Biochemist: The target is the competence protein ComEA from Pseudomonadota, possibly a single domain of it: MININTADAATLAAGLQGVGVARAEEIIRYREAYGVFSSPDELTDVKGIGQATLDRNRAVITLE

The starting design is an 86-residue minibinder: MSPEARRKRRTKRRVAKQMRRAFTPILEAAEGEVDDSVYGQLIGPTRVAAAELSREGLTPEEISIFTAYRVRRIVDDAQDAWAARQ

Structure prediction before any mutation:
């Protein structure tokens, strides 16, 4: 399980299929601006992460 | 997340849409060339957004972080869209 609210960029990139370091940093920038994710669905609001990437990773994502 | 954090998040989402709407005509007129003059035109709408966030209880630090993120994101998206049309 990958906690998208606490994981650093290296952990996000290693744990999320289709997410490299640049996109992992975008996830972090997003949660710094908006605050913690309230659902996995919000990942598609991050620049460069689409529905397909979210769906591929849904099973490994946790918020806590 | 706390009720206060959830409310602030809803406010941020609403303000983000307002900023994009206000920035769009300025950025379309810039036609992919976002220089100091264009950024100067974005100051007013950014201050309007900051004032609303302040009225909704966000701290100066929260406002600074959020508005800087939104300005960068909206400008980047507009430049990407322009590049895709060329």
């Amino acid at each position: 399980m990958i906690n998208i609210n606490t994981a650093d960029a290296a952990t996000l990139a290693a744990g999320l299929q289709g997410v490299g370091v640049a996109r992992a940093e975008e996830i972090i920038r997003y949660r710094e601006a908006y605050g913690v994710f309230s659902s996995p669905d919000e990942l598609t609001d991050v620049k460069g992460i689409g529905q397909a990437t979210l769906d591929r990773n849904r099973a490994v994502i946790t918020l806590e | 997340m706390s009720p206060e954090a959830r409310r602030k998040r809803r406010t941020k989402r609403r303000v983000a849409k307002q900023m994009r709407r206000a920035f769009t005509p300025i950025l379309e007129a810039a036609e992919g060339e976002v220089d100091d003059s264009v950024y100067g035109q974005l100051i007013g709408p950014t201050r309007v957004a900051a004032a609303e966030l302040s009225r909704e209880g966000l701290t100066p630090e929260e406002i600074s972080i959020f508005t800087a993120y939104r300005v960068r994101r909206i400008v980047d998206d507009a430049q990407d869209a322009w590049a895709a049309r060329q």

How does it sit on the target?

Structural biologist: Its first and third helices face the surface around the target's Tyr30, Ala33 and Tyr34. From helix 1, Arg9 and Arg13 reach an acidic patch formed by target Glu42 and Asp45, while Lys12 lies against Tyr34. From helix 3, Phe66 and Tyr69 cover Ala33 and Tyr34, and Asp77 and Asp80 pair with target Lys47. All structures and binding outcomes here are computational estimates, with nothing measured.

Biochemist: Each step modifies the best design so far, the incumbent. What happens with R13H+I65N?

Structural biologist: The predicted effect is strongly negative. Binder Arg13 hydrogen-bonds to target Tyr30 and forms salt bridges with Glu42 and Asp45, whereas Ile65, on helix 3, only grazes target Glu32 and Ala33. The variant cannot be placed reliably. A short, mostly neutral histidine probably serves the acidic patch poorly, but the two substitutions cannot be separated.

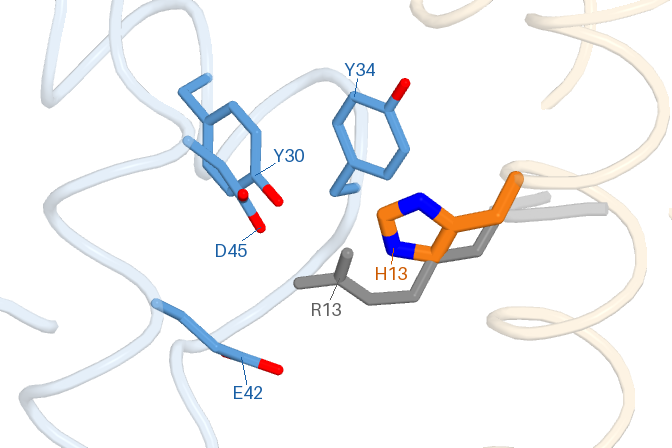
R13H beside target Tyr30, Tyr34, Glu42 and Asp45, with the old side chain gray, the new one orange and target residues blue. In every panel, a dashed line is a polar contact in that particular model; some don't hold up in repeat predictions, and the text doesn't count them.

Biochemist: What about Y69R+R72H, on helix 3?

Structural biologist: That ranks far worse, with no dependable binding arrangement. The binder's Tyr69 ring rests against target Arg29, Tyr30, Ala33 and Tyr34. Replacing binder Arg72 could ease repulsion from Arg29, but Arg69 would bring a new positive charge to that area while removing the ring. Either substitution may contribute.

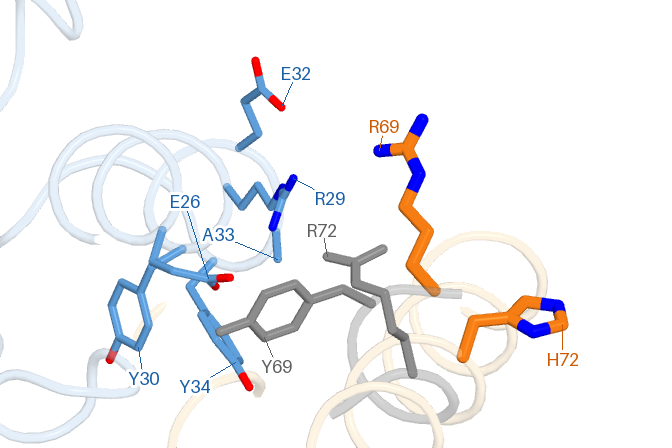
Y69R+R72H with target Glu26, Arg29, Tyr30 and Tyr34.

Biochemist: How does K12Q fare?

Structural biologist: It is predicted to diminish binding sharply. Binder Lys12 lies along target Tyr34 and donates a hydrogen bond to the Ala33 backbone. Glutamine is shorter and uncharged, but without a trustworthy model of its complex, I cannot say which difference matters.

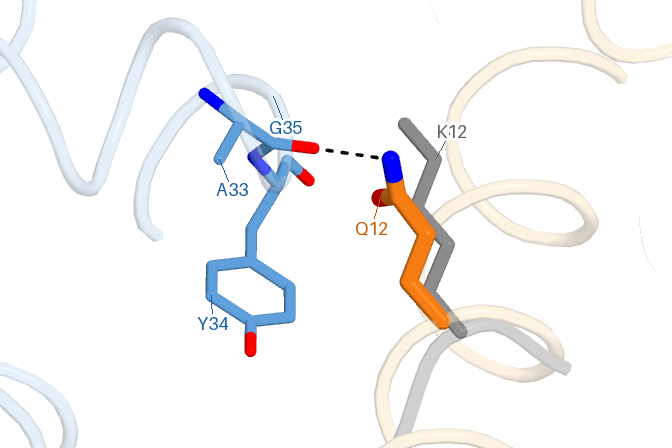
K12Q near target Ala33, Tyr34 and Gly35.

Biochemist: And R9F, a turn earlier on that helix?

Structural biologist: Predicted binding is greatly reduced, and the binder's placement becomes uncertain. Its Arg9 hydrogen-bonds to the backbone of target Tyr34, Gly35 and Val36, leans on Tyr34 and pairs with Glu42. Phenylalanine can supply neither hydrogen bonds nor charge, which likely explains the loss.

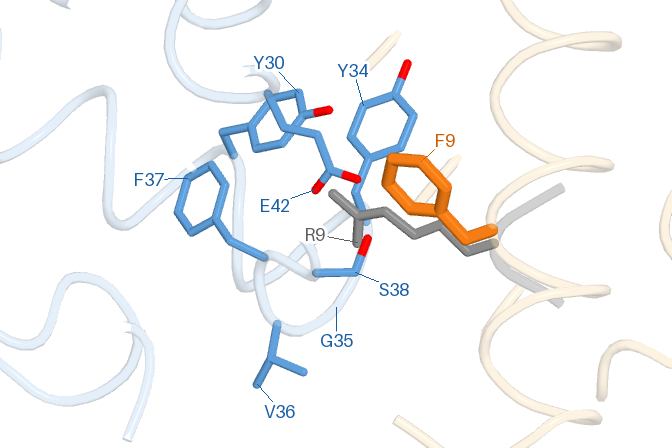
R9F beside target Tyr34, Gly35, Val36 and Glu42.

Biochemist: What does F66Y do?

Structural biologist: It is expected to hurt badly. Binder Phe66 sits against target Ala33 and Tyr34, and tyrosine adds only a hydroxyl, yet no convincing complex emerges. Perhaps this spot has no room for the polar group, or no partner to replace the water it would shed.

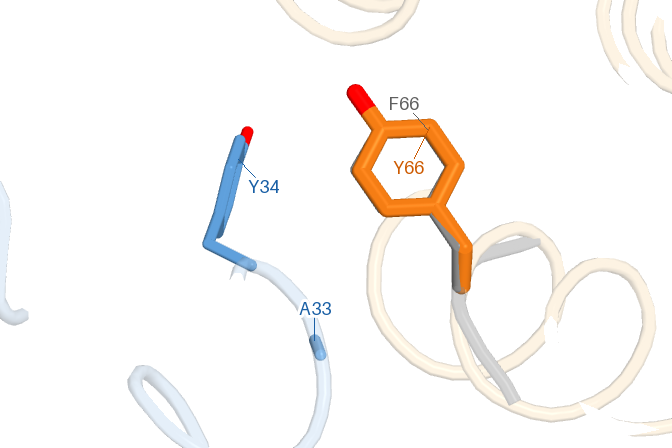
F66Y laid onto the earlier design's pose, beside target Ala33 and Tyr34.

Biochemist: Back at binder position 12, what about K12V?

Structural biologist: Valine ranks far worse and leaves the docking unresolved. It cannot make lysine's hydrogen bond to target Ala33, and its short, branched side chain may fall short of Tyr34. Valine also tends to suit helices poorly.

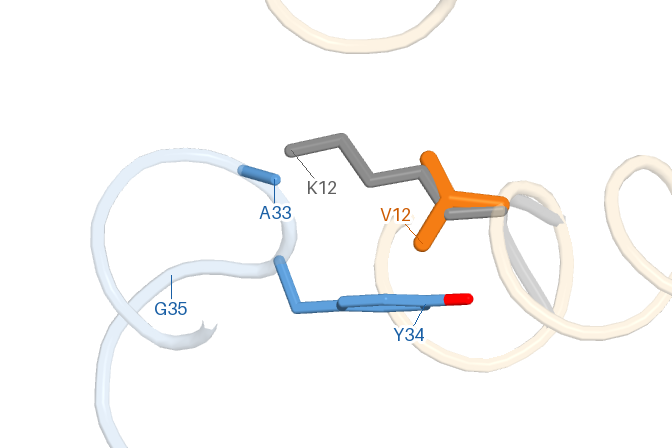
K12V overlaid on the earlier design's pose, near target Ala33, Tyr34 and Gly35.

Biochemist: How does F66R compare with the incumbent?

Structural biologist: The predicted effect is again strongly negative, with no reliable fit. A flexible, charged side chain replaces the ring covering target Ala33 and Tyr34. Together with the tyrosine result, this suggests that binder position 66 needs to be nonpolar. The starting design remains the incumbent.

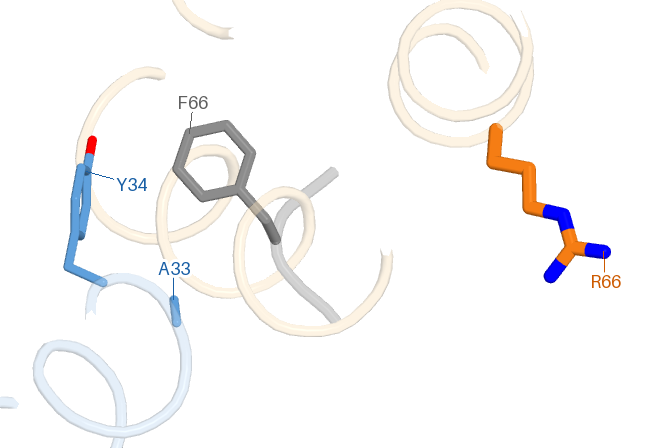
F66R laid onto the earlier design's pose, beside target Ala33 and Tyr34.

Biochemist: What happens with R13K?

Structural biologist: Predicted binding is improved, and this becomes the incumbent. Binder Lys13 keeps the hydrogen bond to target Tyr30 and the salt bridges to Glu42 and Asp45, and it adds contact with Tyr34. Its slimmer chain may settle against that ring while still delivering a positive charge to the acids.

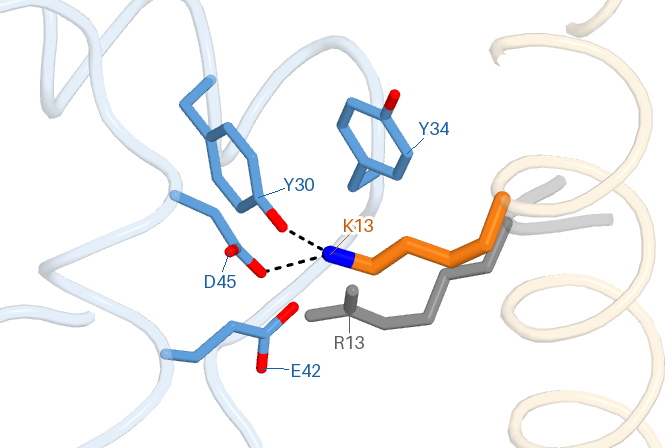
R13K among target Tyr30, Tyr34, Glu42 and Asp45.

Biochemist: With Lys13 in place, what does I65Y do?

Structural biologist: It ranks far worse. Where binder Ile65 merely brushes target Glu32 and Ala33, tyrosine presses against both and hydrogen-bonds to Glu32. These contacts do not explain the drop, and they show that added interactions need not make a better design.

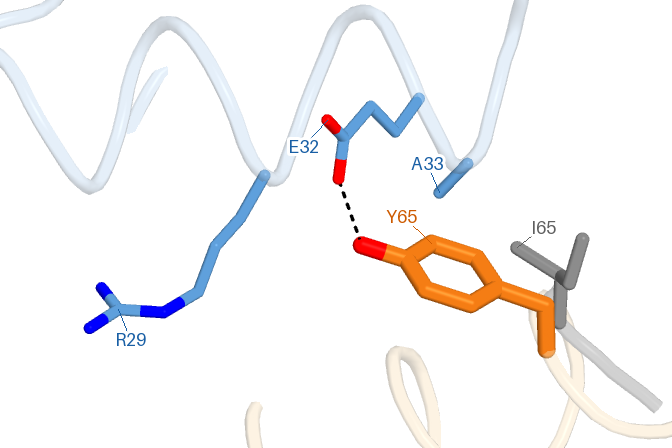
I65Y near target Arg29, Glu32 and Ala33.

Biochemist: And R9K?

Structural biologist: It is predicted to boost binding greatly, so Lys9 joins Lys13 in the incumbent. Lysine retains the salt bridge to target Glu42, the contact with Tyr34 and the hydrogen bond to the Val36 backbone. It gives up the backbone bonds to Tyr34 and Gly35 but now lies against Glu42. I infer that a snug fit beside this acid matters more than arginine's wider hydrogen bonding.

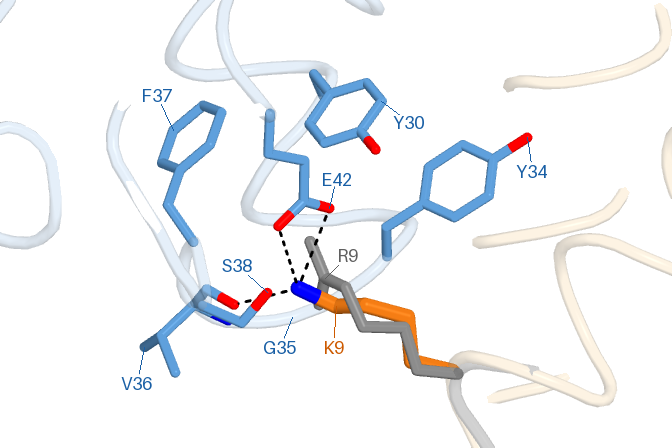
R9K beside target Tyr34, Gly35, Val36 and Glu42.

Biochemist: How does K12R fare on that background?

Structural biologist: It is expected to hurt. Binder Arg12 makes the same contacts as lysine, with the target's Ala33 backbone and Tyr34. Nearby, binder Lys9 gains backbone hydrogen bonds to target Tyr34 and Gly35 but loses its packing against Tyr34. The bulkier arginine may therefore act by disturbing its neighbour.

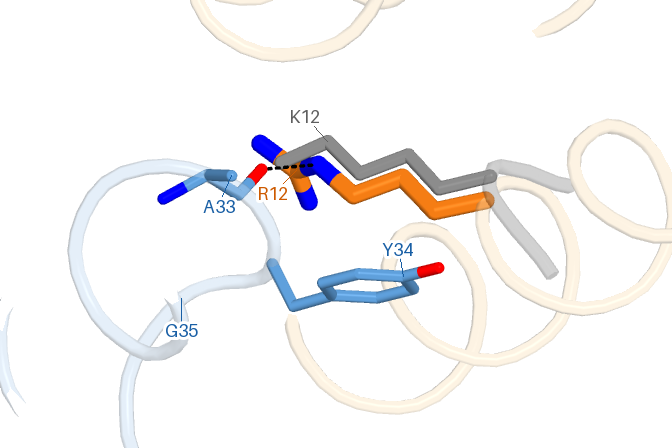
K12R near target Ala33, Tyr34 and Gly35.

Biochemist: What about I65T?

Structural biologist: Predicted binding is essentially unchanged, and the incumbent keeps Ile65. Threonine, like isoleucine, only skims target Glu32 and Ala33. This peripheral position seems to accept a small side chain more readily than a large ring.

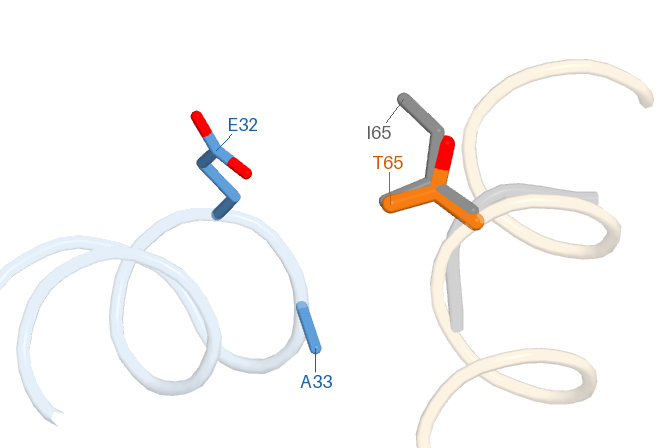
I65T beside target Glu32 and Ala33.

Biochemist: What is the effect of K12L?

Structural biologist: It ranks about the same, so Lys12 stays. Leucine loses the hydrogen bond to target Ala33 but still rests on Tyr34, suggesting that a well-fitted hydrocarbon chain is enough here. Glutamine may be too polar and valine too short, although both are judged on the starting design, which could be less forgiving.

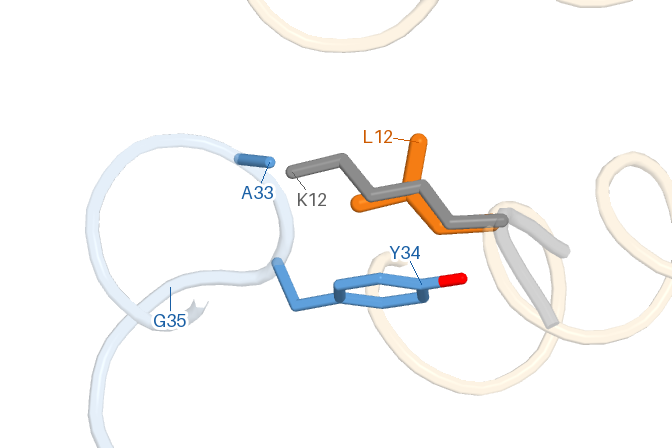
K12L near target Ala33, Tyr34 and Gly35.

Biochemist: On helix 3, how does R70M+I74T do?

Structural biologist: The predicted effect is positive, and both substitutions enter the incumbent. Binder Arg70, which hydrogen-bonds to target Tyr34 in the starting design, hardly reaches it by this step, and the same goes for methionine. Neither isoleucine nor threonine at position 74 makes lasting contact with the target. Elsewhere, binder Arg72 gains packing against target Arg29. The benefit may be indirect, and I cannot assign it to either substitution.

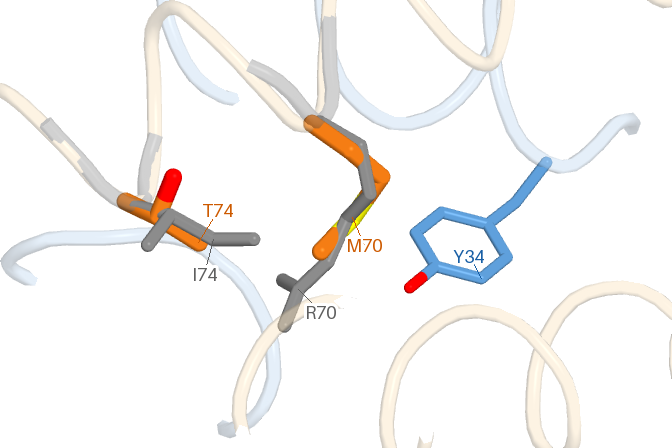
R70M+I74T with target Tyr34.

Biochemist: And K9R+A50E?

Structural biologist: Predicted binding is reduced. Binder Arg9 recovers its backbone hydrogen bonds to target Tyr34 and Gly35 and keeps the Glu42 salt bridge, but no longer nestles against that acid. Position 50, on binder helix 2, has no persistent target contact before or after. The earlier R9K step points to arginine as the likely cause, though Glu50 may contribute.

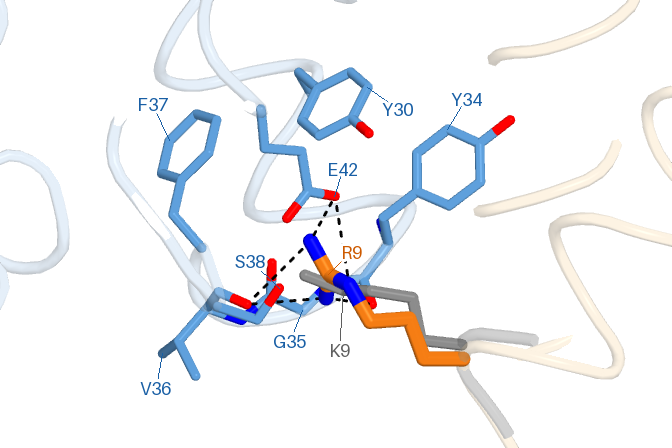
K9R beside target Tyr34, Gly35, Val36 and Glu42.

Biochemist: What happens with D77E+D80S?

Structural biologist: The pair is predicted to diminish binding substantially. Both binder aspartates form salt bridges with Lys47 in a target loop, and both bridges disappear. Glu77 touches the lysine without pairing with its charge, while Ser80 scarcely reaches it. Binder Arg73 also no longer has its positive charge close to Lys47, but any relief is evidently insufficient. The placement of the acids probably matters, though their separate roles are unresolved.

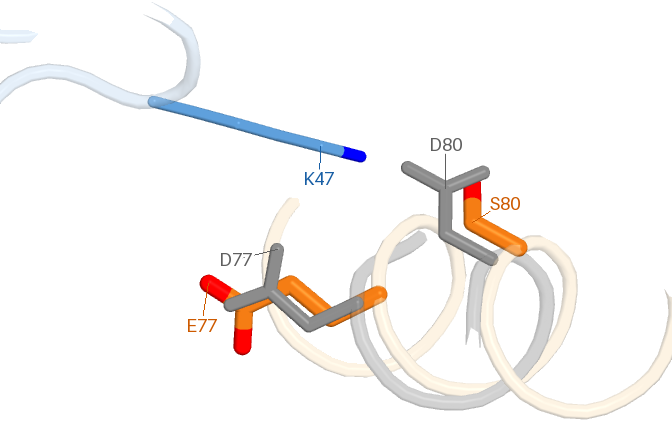
D77E+D80S around target Lys47.

Biochemist: How does Y69Q fare?

Structural biologist: It ranks far worse, yielding no credible complex. Glutamine presumably cannot replace the broad face that binder Tyr69 lays across target Arg29, Tyr30, Ala33 and Tyr34. Unlike the earlier paired substitution, this step isolates position 69.

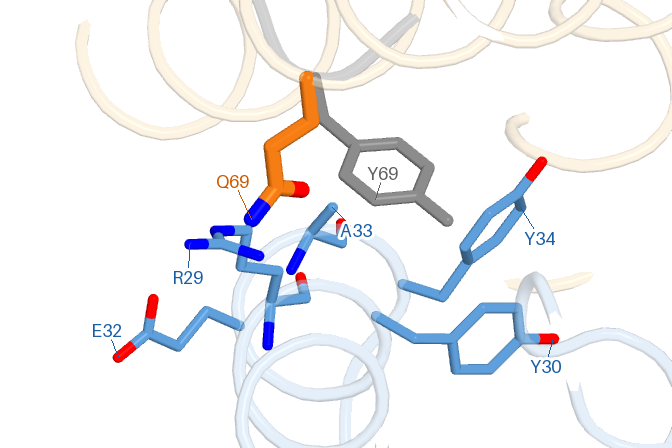
Y69Q overlaid on the earlier design's pose, with target Arg29, Tyr30, Ala33 and Tyr34.

Biochemist: What does R72Q do?

Structural biologist: The predicted effect is about neutral, and the incumbent stands. Binder Arg72 by now forms a salt bridge with target Glu26 and lies against the like-charged Arg29. Glutamine holds on to neither, so the lost attraction and the relieved repulsion may roughly cancel.

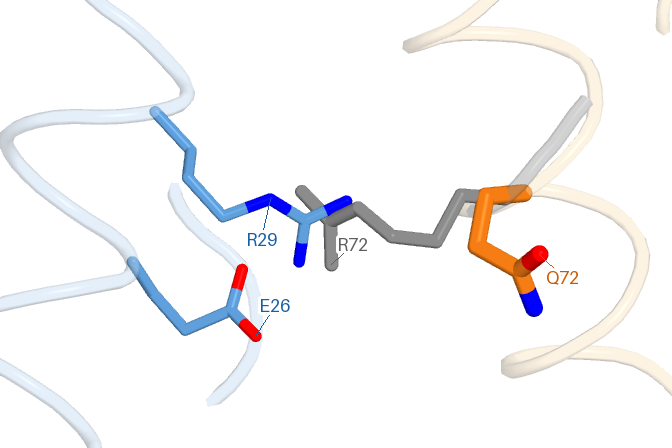
R72Q near target Glu26 and Arg29.

Biochemist: Which design comes out best overall?

Structural biologist: The one carrying R9K+R13K+R70M+I74T. It ranks far better than the start and has a confidently predicted interface: MSPEARRKKRTKKRVAKQMRRAFTPILEAAEGEVDDSVYGQLIGPTRVAAAELSREGLTPEEISIFTAYMVRRTVDDAQDAWAARQ

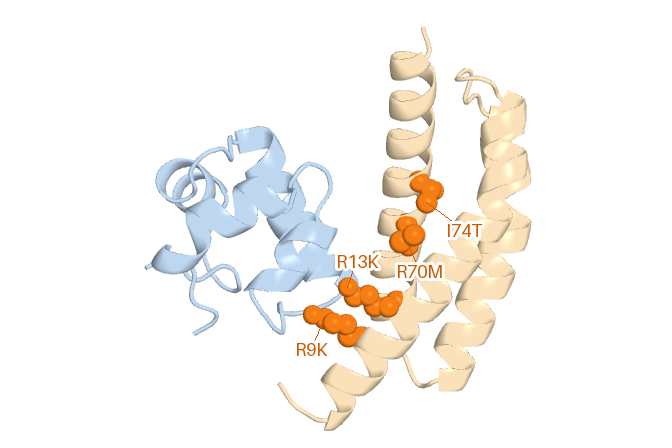
The whole final complex, with the target pale blue, the binder pale orange and the side chains that differ from the start as orange spheres.

Biochemist: So what does this target want from a binder?

Structural biologist: The predictions favor positive charges at binder positions 9 and 13, facing the target's Glu42 and Asp45 patch, with lysine preferred to arginine at both. Around target Ala33 and Tyr34, they favor the binder's Phe66 and Tyr69 rings, plus lysine or leucine at position 12. They also favor keeping binder Asp77 and Asp80 beside target Lys47. Binder Met70 and Thr74 are expected to help as a pair, while position 65 tolerates threonine and position 72 glutamine.

The substitutions they disfavor in the binder are phenylalanine at 9, glutamine, valine or arginine at 12, tyrosine at 65, more polar side chains at 66, and loss of the ring at 69. Throughout, they seem to reward well-placed charges and close-fitting side chains more than extra hydrogen bonds.